The target is an EthD family reductase from Actinomycetota.

Target sequence: MSKEPQTFAKWVVIWNLPPDTDVEAWEEWYWGHHVPLAIKMPGQVKYTVSKVEHVMYGAGYYRIAEQFFPDMDTLLASINSPEGKAVADDAGEFVVDLQLLASVETDVALDN

Starting binder sequence: QLDRPFAVPARPLTAEQYAEALREFRETGEPPDLTGDGLGEVREVPFKNRTNFAFYLVRQLAKALLAQ

Predicted complex (target, then binder):
Amino acid sequence: MSKEPQTFAKWVVIWNLPPDTDVEAWEEWYWGHHVPLAIKMPGQVKYTVSKVEHVMYGAGYYRIAEQFFPDMDTLLASINSPEGKAVADDAGEFVVDLQLLASVETDVALDN
Amino acid sequence: QLDRPFAVPARPLTAEQYAEALREFRETGEPPDLTGDGLGEVREVPFKNRTNFAFYLVRQLAKALLAQ
């Protein structure tokens, strides 16, 4: 019997750094202060952060953060929680070109 | 801090109204009209920056979507 594809709700945050940002200091703040706050957001089942190494085409971004939730209601409740507000307040002056996406993620099985 | 406080509604709007406000803000860069029908009460809030205002609208949209 084949199993149903697993789906998640995914909160996607994409950004650039403000002009003249000291990148080393920003990264120290990000890992030392911001990520610990984001970990506390309720209901997430997975949390990944990436750093863009190459902009291959189109608009460029510095980093992508992705938080996975069992469903959209859990995602919406999490970003509206006190912890979600604290994360947003913490980020507000340290990011530009902000993209915020709430998506439905389907885990596609590979043949490997 | 922003130069001026931004007006927010005194009462919650609908999810559709918040989504439209976010689209307008993204497109124009100016604070949207959050009175609804033009007669709704607003209050002035001193947001730290435009990003924090966008996050506020996003949280309001999330709350409205949950209430549906």

All structures and effects on binding described here are computational predictions, and none has been measured.

With N49Y, F55I, A62W and L66K, the predicted affinity of the binder for the target falls sharply. The variant cannot be placed reliably, so only the old contacts are known. In the starting binder, loop residue N49 hydrogen-bonds to the backbone of target G92. Along the second helix, F55 rests on target A88, L98 and L100, A62 on L76 and I79, and L66 on D73, L76 and A77. Added bulk or charge could disturb this largely nonpolar face, but no single substitution can be blamed. The starting binder remains the working design, the one each variant is built on and compared with.

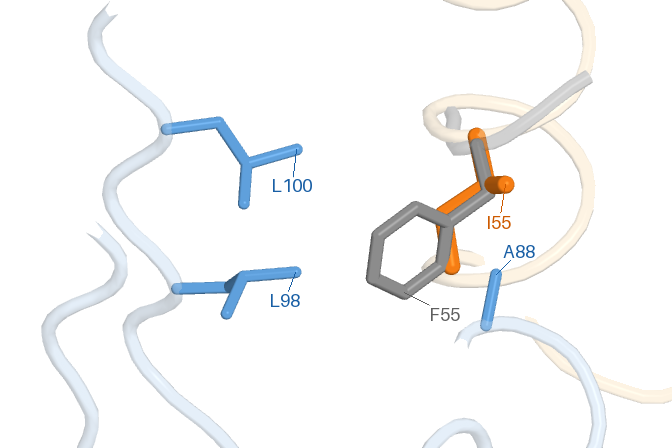
F55I laid onto the earlier pose, with the old side chain in gray, the new one in orange and target A88, L98 and L100 in blue. Here and below, any dashes link polar atoms that lie close in one sampled model; the description keeps to bonds found in a majority of the models.

Assuming the binder acquires T51V, the complex is predicted to be about as stable as before. T51, early in the second helix, lies against target G92. Valine, similar in shape but lacking the hydroxyl, keeps that contact and also reaches target V95. The extra contact brings no clear benefit, and the substitution is not kept.

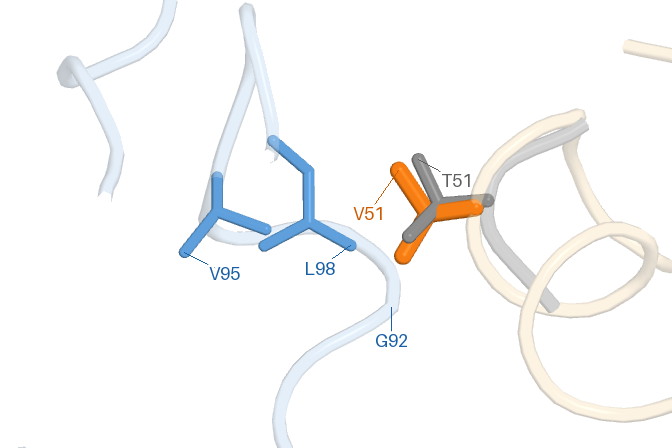
T51V with target G92, V95 and L98.

L66F, near the end of the same helix, strongly disfavors binding in the prediction. Leucine meets target D73, L76 and A77, whereas phenylalanine retains D73 and A77 but loses L76. Binder V58 gains contact with target W11 and L100, which does not compensate. The flat ring probably fits beside L76 less well than a branched aliphatic chain, and leucine stays.

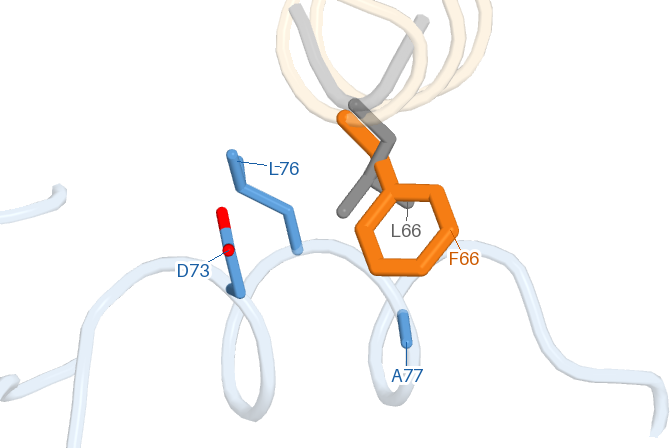
L66F with target D73, L76 and A77.

With N49K, F55Y, R59Y and L65M, computed affinity drops steeply, and no dependable binding arrangement emerges. Besides altering N49 and F55, this variant replaces binder R59, which lies along target N80 and K85, and binder L65, which touches target L76. Tyrosine at 55 would bring a hydroxyl to a nonpolar patch, a possible cost that cannot be separated from the other changes. The variant is discarded.

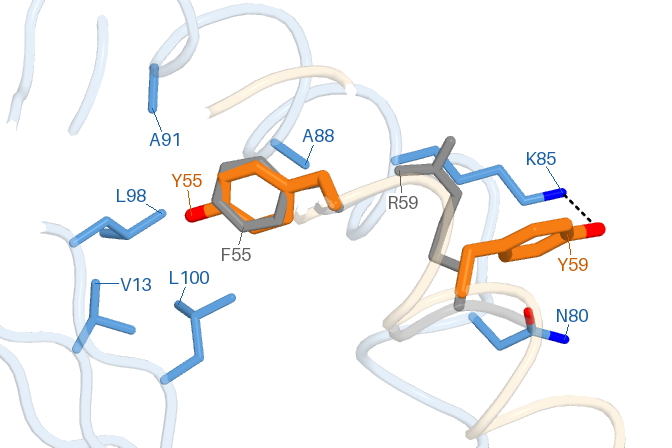
R59Y and F55Y with target residues including N80, K85, A88, L98 and L100.

If the binder takes on N49R, F55Q, R59E and A62S, the modelled complex is much less stable. Glutamate at 59 might seem a good partner for target K85, since it replaces a like charge with an opposite one. However, glutamine at 55 and serine at 62 also put polar groups where the binder met target leucines. The binder's position is too uncertain to show whether a salt bridge forms, and none of these substitutions is retained.

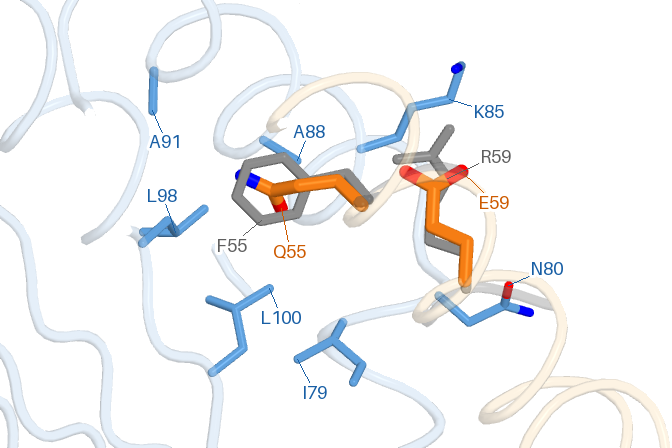
F55Q and R59E with target residues including N80, K85, A88, L98 and L100.

Together, T51L, V58I, R59M and K63R in the second helix are predicted to weigh heavily against binding. L51 keeps target G92 and adds L98, while I58, like the valine before it, only grazes W11, I79 and L100. M59 still lies along target N80 and K85, without the like charge, and R63 has a fainter contact with N80 than lysine had. These modest shifts do not explain so large a loss. The working design is unchanged.

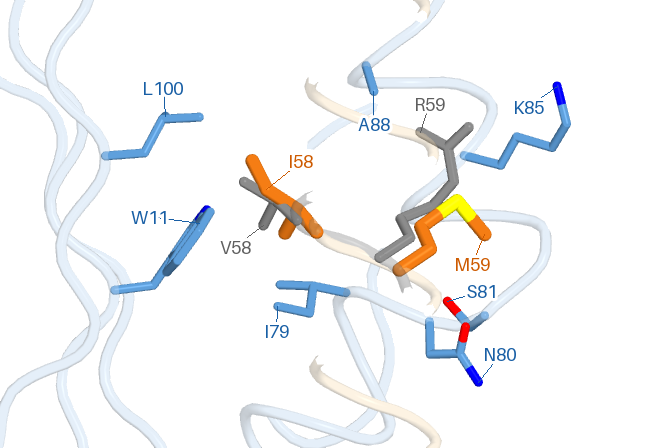
R59M and V58I with target residues including W11, I79, N80, K85 and L100.

With F55L, predicted affinity falls. Leucine still touches target A88 and L98 but no longer reaches L100. Binder V58 picks up target W11 and L100, and binder N52 settles against G92, yet the variant is still worse. Nonpolar character alone seems insufficient at 55, so phenylalanine stays.

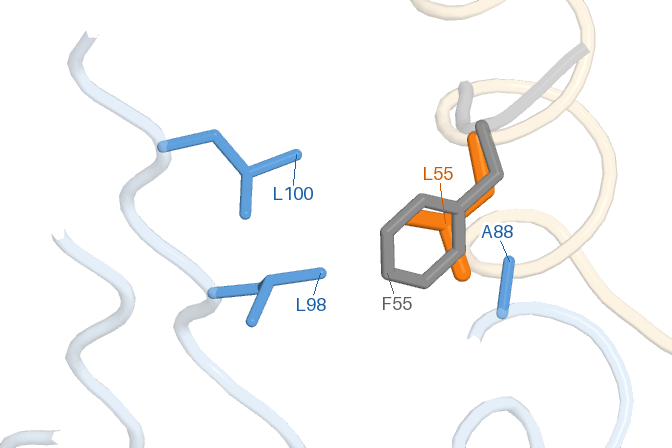
F55L with target A88, L98 and L100.

Assuming the binder acquires R50K, the complex is expected to be more stable. Neither arginine nor lysine at this position, at the start of the second helix, makes a lasting contact with the target, and both are positively charged. The contacts therefore offer no explanation, although an indirect effect on the neighboring loop is conceivable. R50K becomes part of the working design.

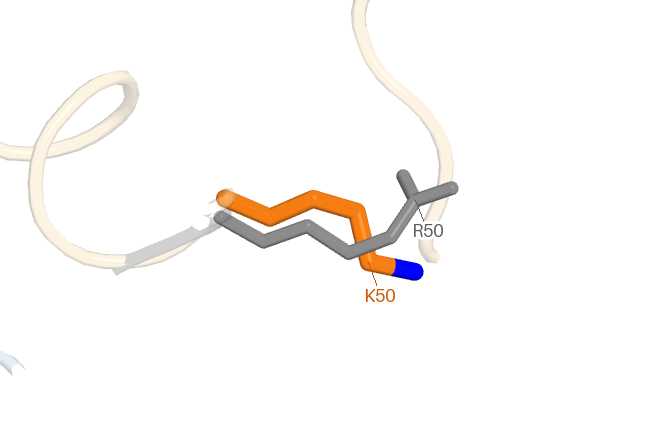
R50K, with no target residue near enough to be drawn.

The combination of T51E, N52E, F55P and R59M strongly disfavors modelled binding and leaves the binder without a well-defined placement. Previously, T51 touched target G92 and N52 brushed A88, D89 and G92. The new glutamates would bring negative charge near target D89 and E93, while proline would remove the ring at 55 and probably distort the helix. Any of these could contribute, and the set is dropped.

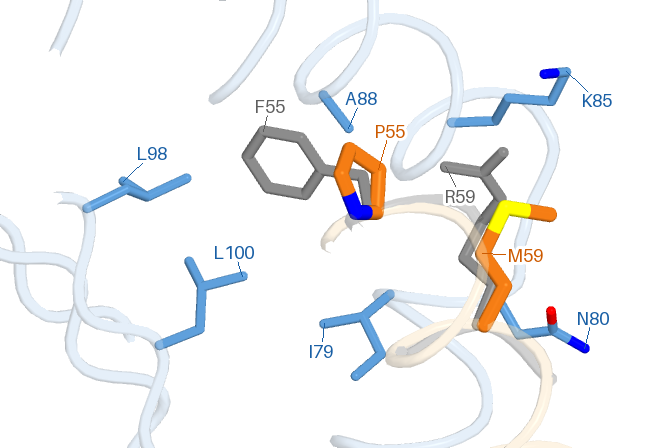
R59M and F55P with target I79, N80, K85, A88, L98 and L100.

With K48R, F55V, R59V and L66V, affinity is predicted to be far lower, and no trustworthy complex is obtained. K48R preserves the charge of a loop residue that only skims target E93 in this working design. The valines shorten side chains that reached target L98 and L100, N80 and K85, and L76. Valine is also a relatively poor helix former, so both fit and fold may suffer. The variant is set aside.

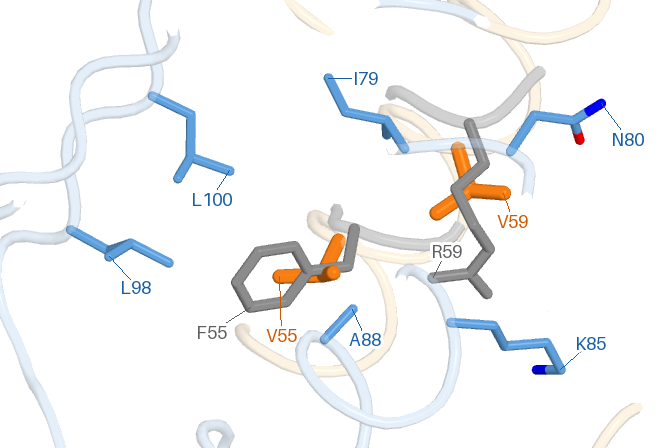
R59V and F55V with target I79, N80, K85, A88, L98 and L100.

Should the binder acquire N49L, A62I, K63H and L66A, the computed complex becomes much less stable, with no clear binding position. Leucine at 49 has no side-chain group to hydrogen-bond with target G92. Isoleucine at 62 may crowd target L76 and I79, while alanine at 66 would cover less of L76 and A77. Binder K63 had only a marginal contact with target N80. The individual effects are unresolved, and nothing is carried forward.

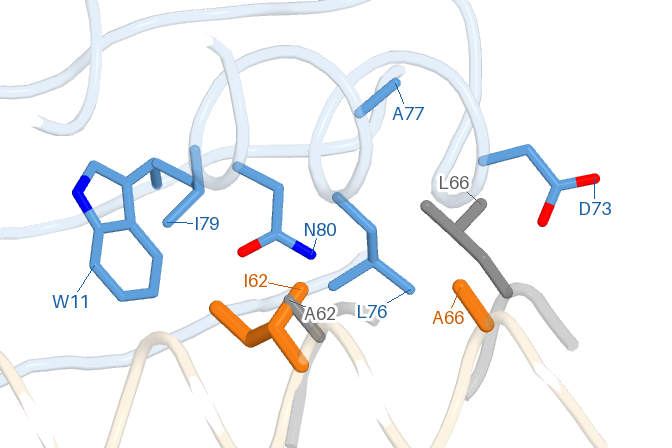
A62I and L66A with target residues including D73, L76, A77 and I79.

P5R, in the binder's first strand, has a roughly neutral influence on predicted binding. Neither proline nor arginine touches the target consistently, which fits the lack of an effect despite their very different chemistry. Proline is retained.

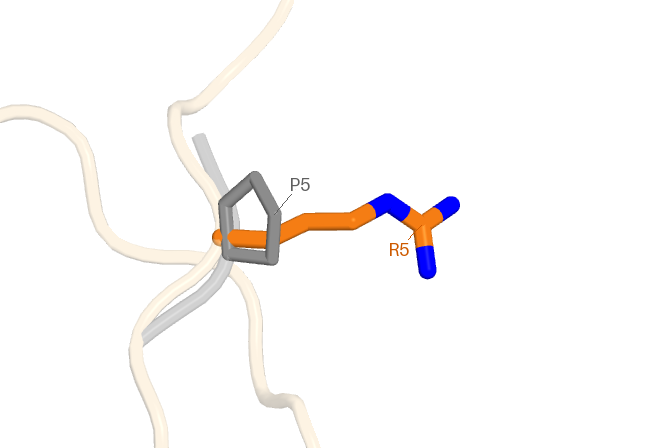
P5R, with no target residue near enough to be drawn.

With N49D, N52H, F55N and R59H, modelled affinity falls a long way, and the binder shifts on the target. D49 loses the hydrogen bond to target G92 and sits near the like charge of E93. H52 hydrogen-bonds to target D89, N55 bonds to the backbone of G92 and V95, and H59 moves over to A88 and L100. Binder K63 and L66 gain target I79 and A102, respectively, but T51 leaves G92, and A62 leaves L76 and I79. The new polar contacts apparently cannot replace the original nonpolar fit, and the variant is not adopted.

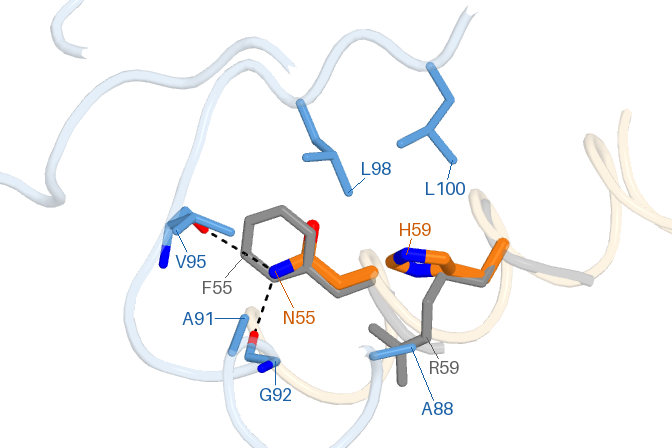
F55N and R59H, with the old binder laid onto the new pose, beside target residues including A88, G92, V95, L98 and L100.

Assuming the binder acquires A19R, D37L, T51V and V58A, the complex is predicted to be more stable. Position 19 in the first helix and position 37 in a loop have no regular target contact before or after. V51 again adds target V95 to its contact with G92, while the smaller A58 draws back from L100. Binder N49 now also nestles against target G92, and R59 reaches I79, so the helix may be seating more closely. T51V alone was neutral earlier, and the gain cannot be assigned to any one substitution. All four join R50K in the working design.

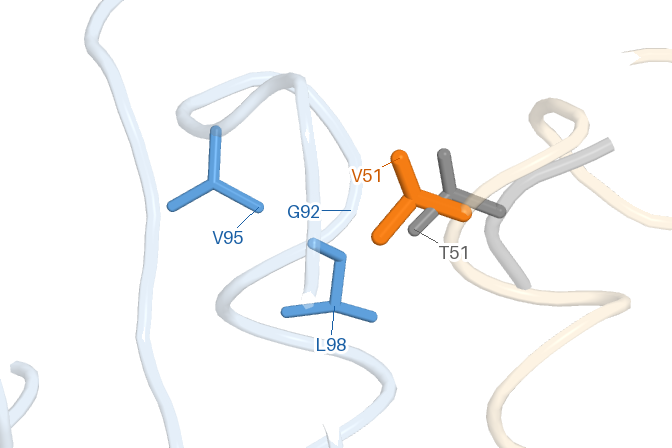
T51V with target G92, V95 and L98.

N49D, N52S, L65F and L66F within the binding region are computed to be highly unfavorable to binding, and the resulting placement is unreliable. Both asparagines were hydrogen-bonded to the backbone of target G92, and both leucines touched target L76, so the variant alters both ends of the interface. The result agrees with the earlier cost of L66F alone, though the other substitutions may add to it. None is kept.

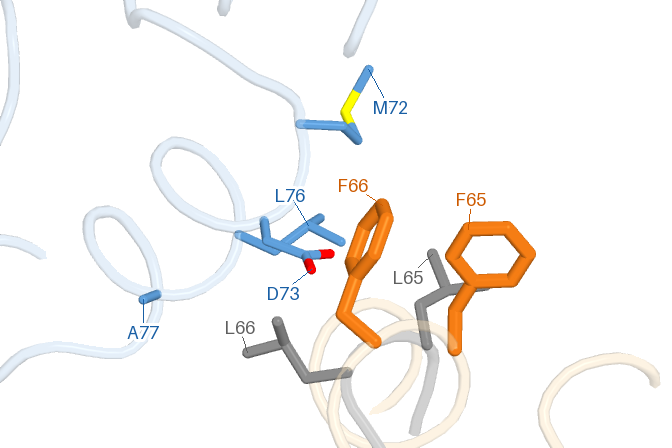
L66F and L65F laid onto the earlier pose, with target M72, D73, L76 and A77.

With F55L in the current working design, predicted affinity again falls. This time leucine keeps contact with target A88, L98 and L100, so losing L100 cannot be the whole reason for its weakness. Binder N49 lies less closely against target G92, and R59 is no longer near the charge of K85. Across both backgrounds, the likely explanation is that a broad aromatic ring fills this patch better. F55 is retained.

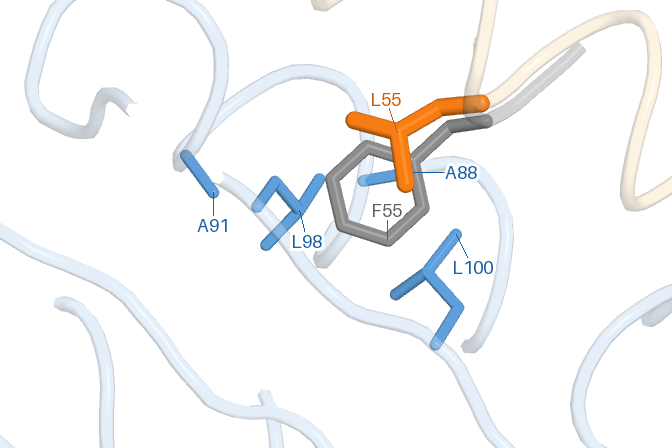
F55L with target A88, A91, L98 and L100.

If the binder carries R59A, the complex is expected to be less stable. Arginine stretches along target I79, N80 and K85, whereas alanine only just reaches I79 and N80. Farther away, binder K48 loses its contact and salt bridge with target E93. The surface covered by the long side chain seems to be worth more than relief from the like charge of K85, and R59 stays.

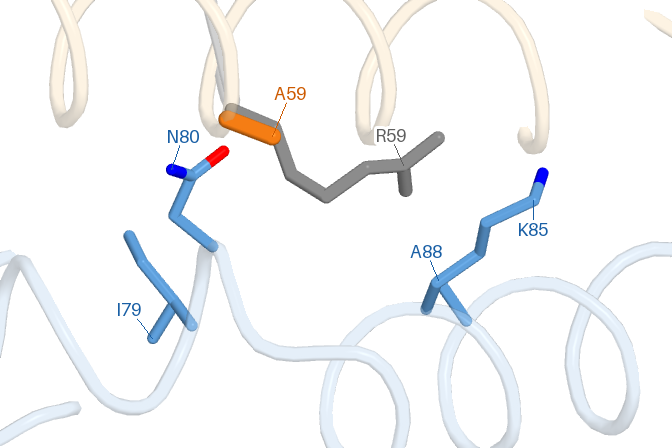
R59A with target I79, N80, K85 and A88.

N52H, early in the second helix, disfavors binding in the model. Asparagine hydrogen-bonds to the backbone of target G92. Histidine bonds to the backbone of D89 instead and leans on D89 and G92, while binder N49 loses its snug fit against G92. The bulkier ring may disturb the arrangement around this glycine, so the working design keeps N52.

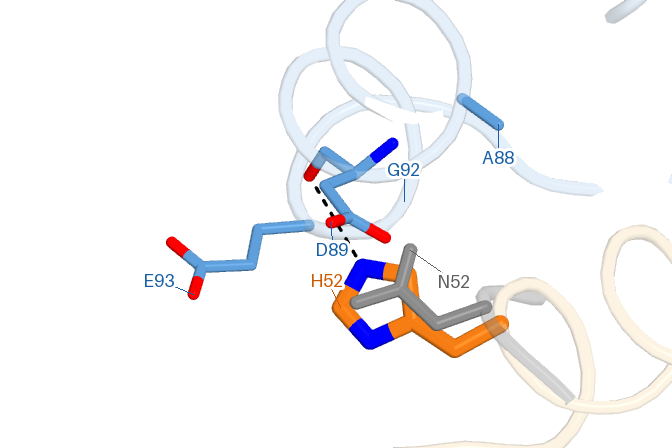
N52H with target A88, D89, G92 and E93.

With N49I, the predicted affinity of the binder falls sharply. Isoleucine touches target G92 and E93, but its side chain cannot make asparagine's hydrogen bond to the G92 backbone. The adjacent binder K48 also loses its salt bridge with E93, and a renewed contact between binder K63 and target N80 does not make up the difference. This loop appears to depend on its polar interactions, and N49 stays.

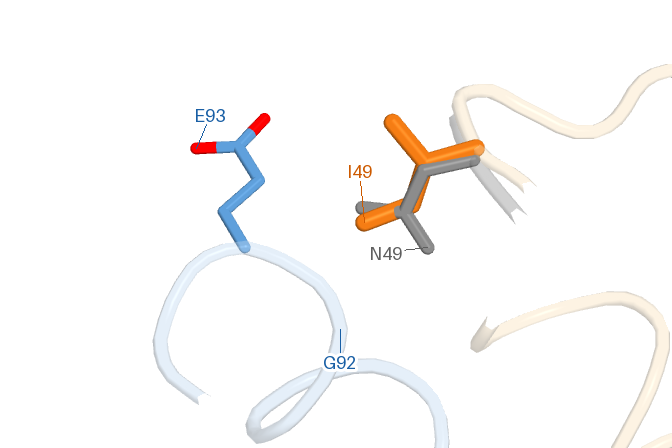
N49I with target G92 and E93.

The best design overall carries A19R, D37L, R50K, T51V and V58A. It is predicted to bind far better than the starting binder, with a confidently modelled interface.

Final binder sequence: QLDRPFAVPARPLTAEQYREALREFRETGEPPDLTGLGLGEVREVPFKNKVNFAFYLARQLAKALLAQ

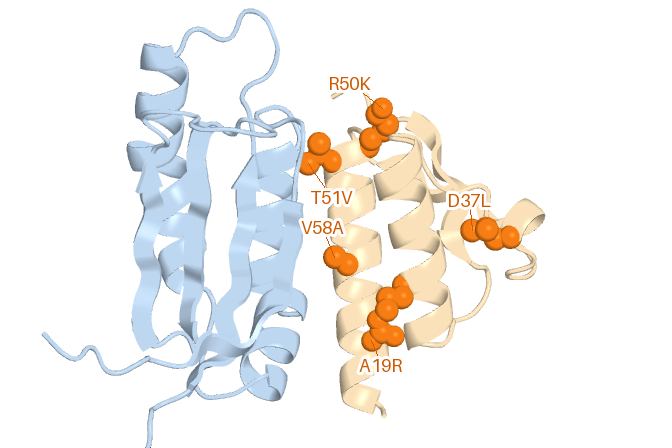
The whole final complex, with the target in pale blue, the binder in pale orange and side chains that differ from the start as orange spheres.

For this target, the predictions favor a helix with a well-fitted nonpolar face, preceded by a polar loop. The binder's key nonpolar residues are phenylalanine at 55, over target A88, L98 and L100, and leucine at 66, against target D73, L76 and A77. A small alanine at 62 and leucine at 65 complete the face around target L76, though neither was changed alone. Position 59 favors the long arginine over alanine along target I79, N80 and K85, despite the nearby positive charge.

At the other end, the predictions favor asparagines at binder positions 49 and 52, hydrogen-bonded to the backbone of target G92, and the best design pairs K48 with target E93. Lysine is preferred to arginine at 50 for reasons the contacts do not reveal. Valine at 51 and alanine at 58 are supported only as part of a group with R19 and L37.

The modelled results argue against leucine at 55, phenylalanine at 66, alanine at 59, histidine at 52 and isoleucine at 49. They also discourage replacing several of the main contact residues at once, and show that an added contact does not by itself improve predicted binding.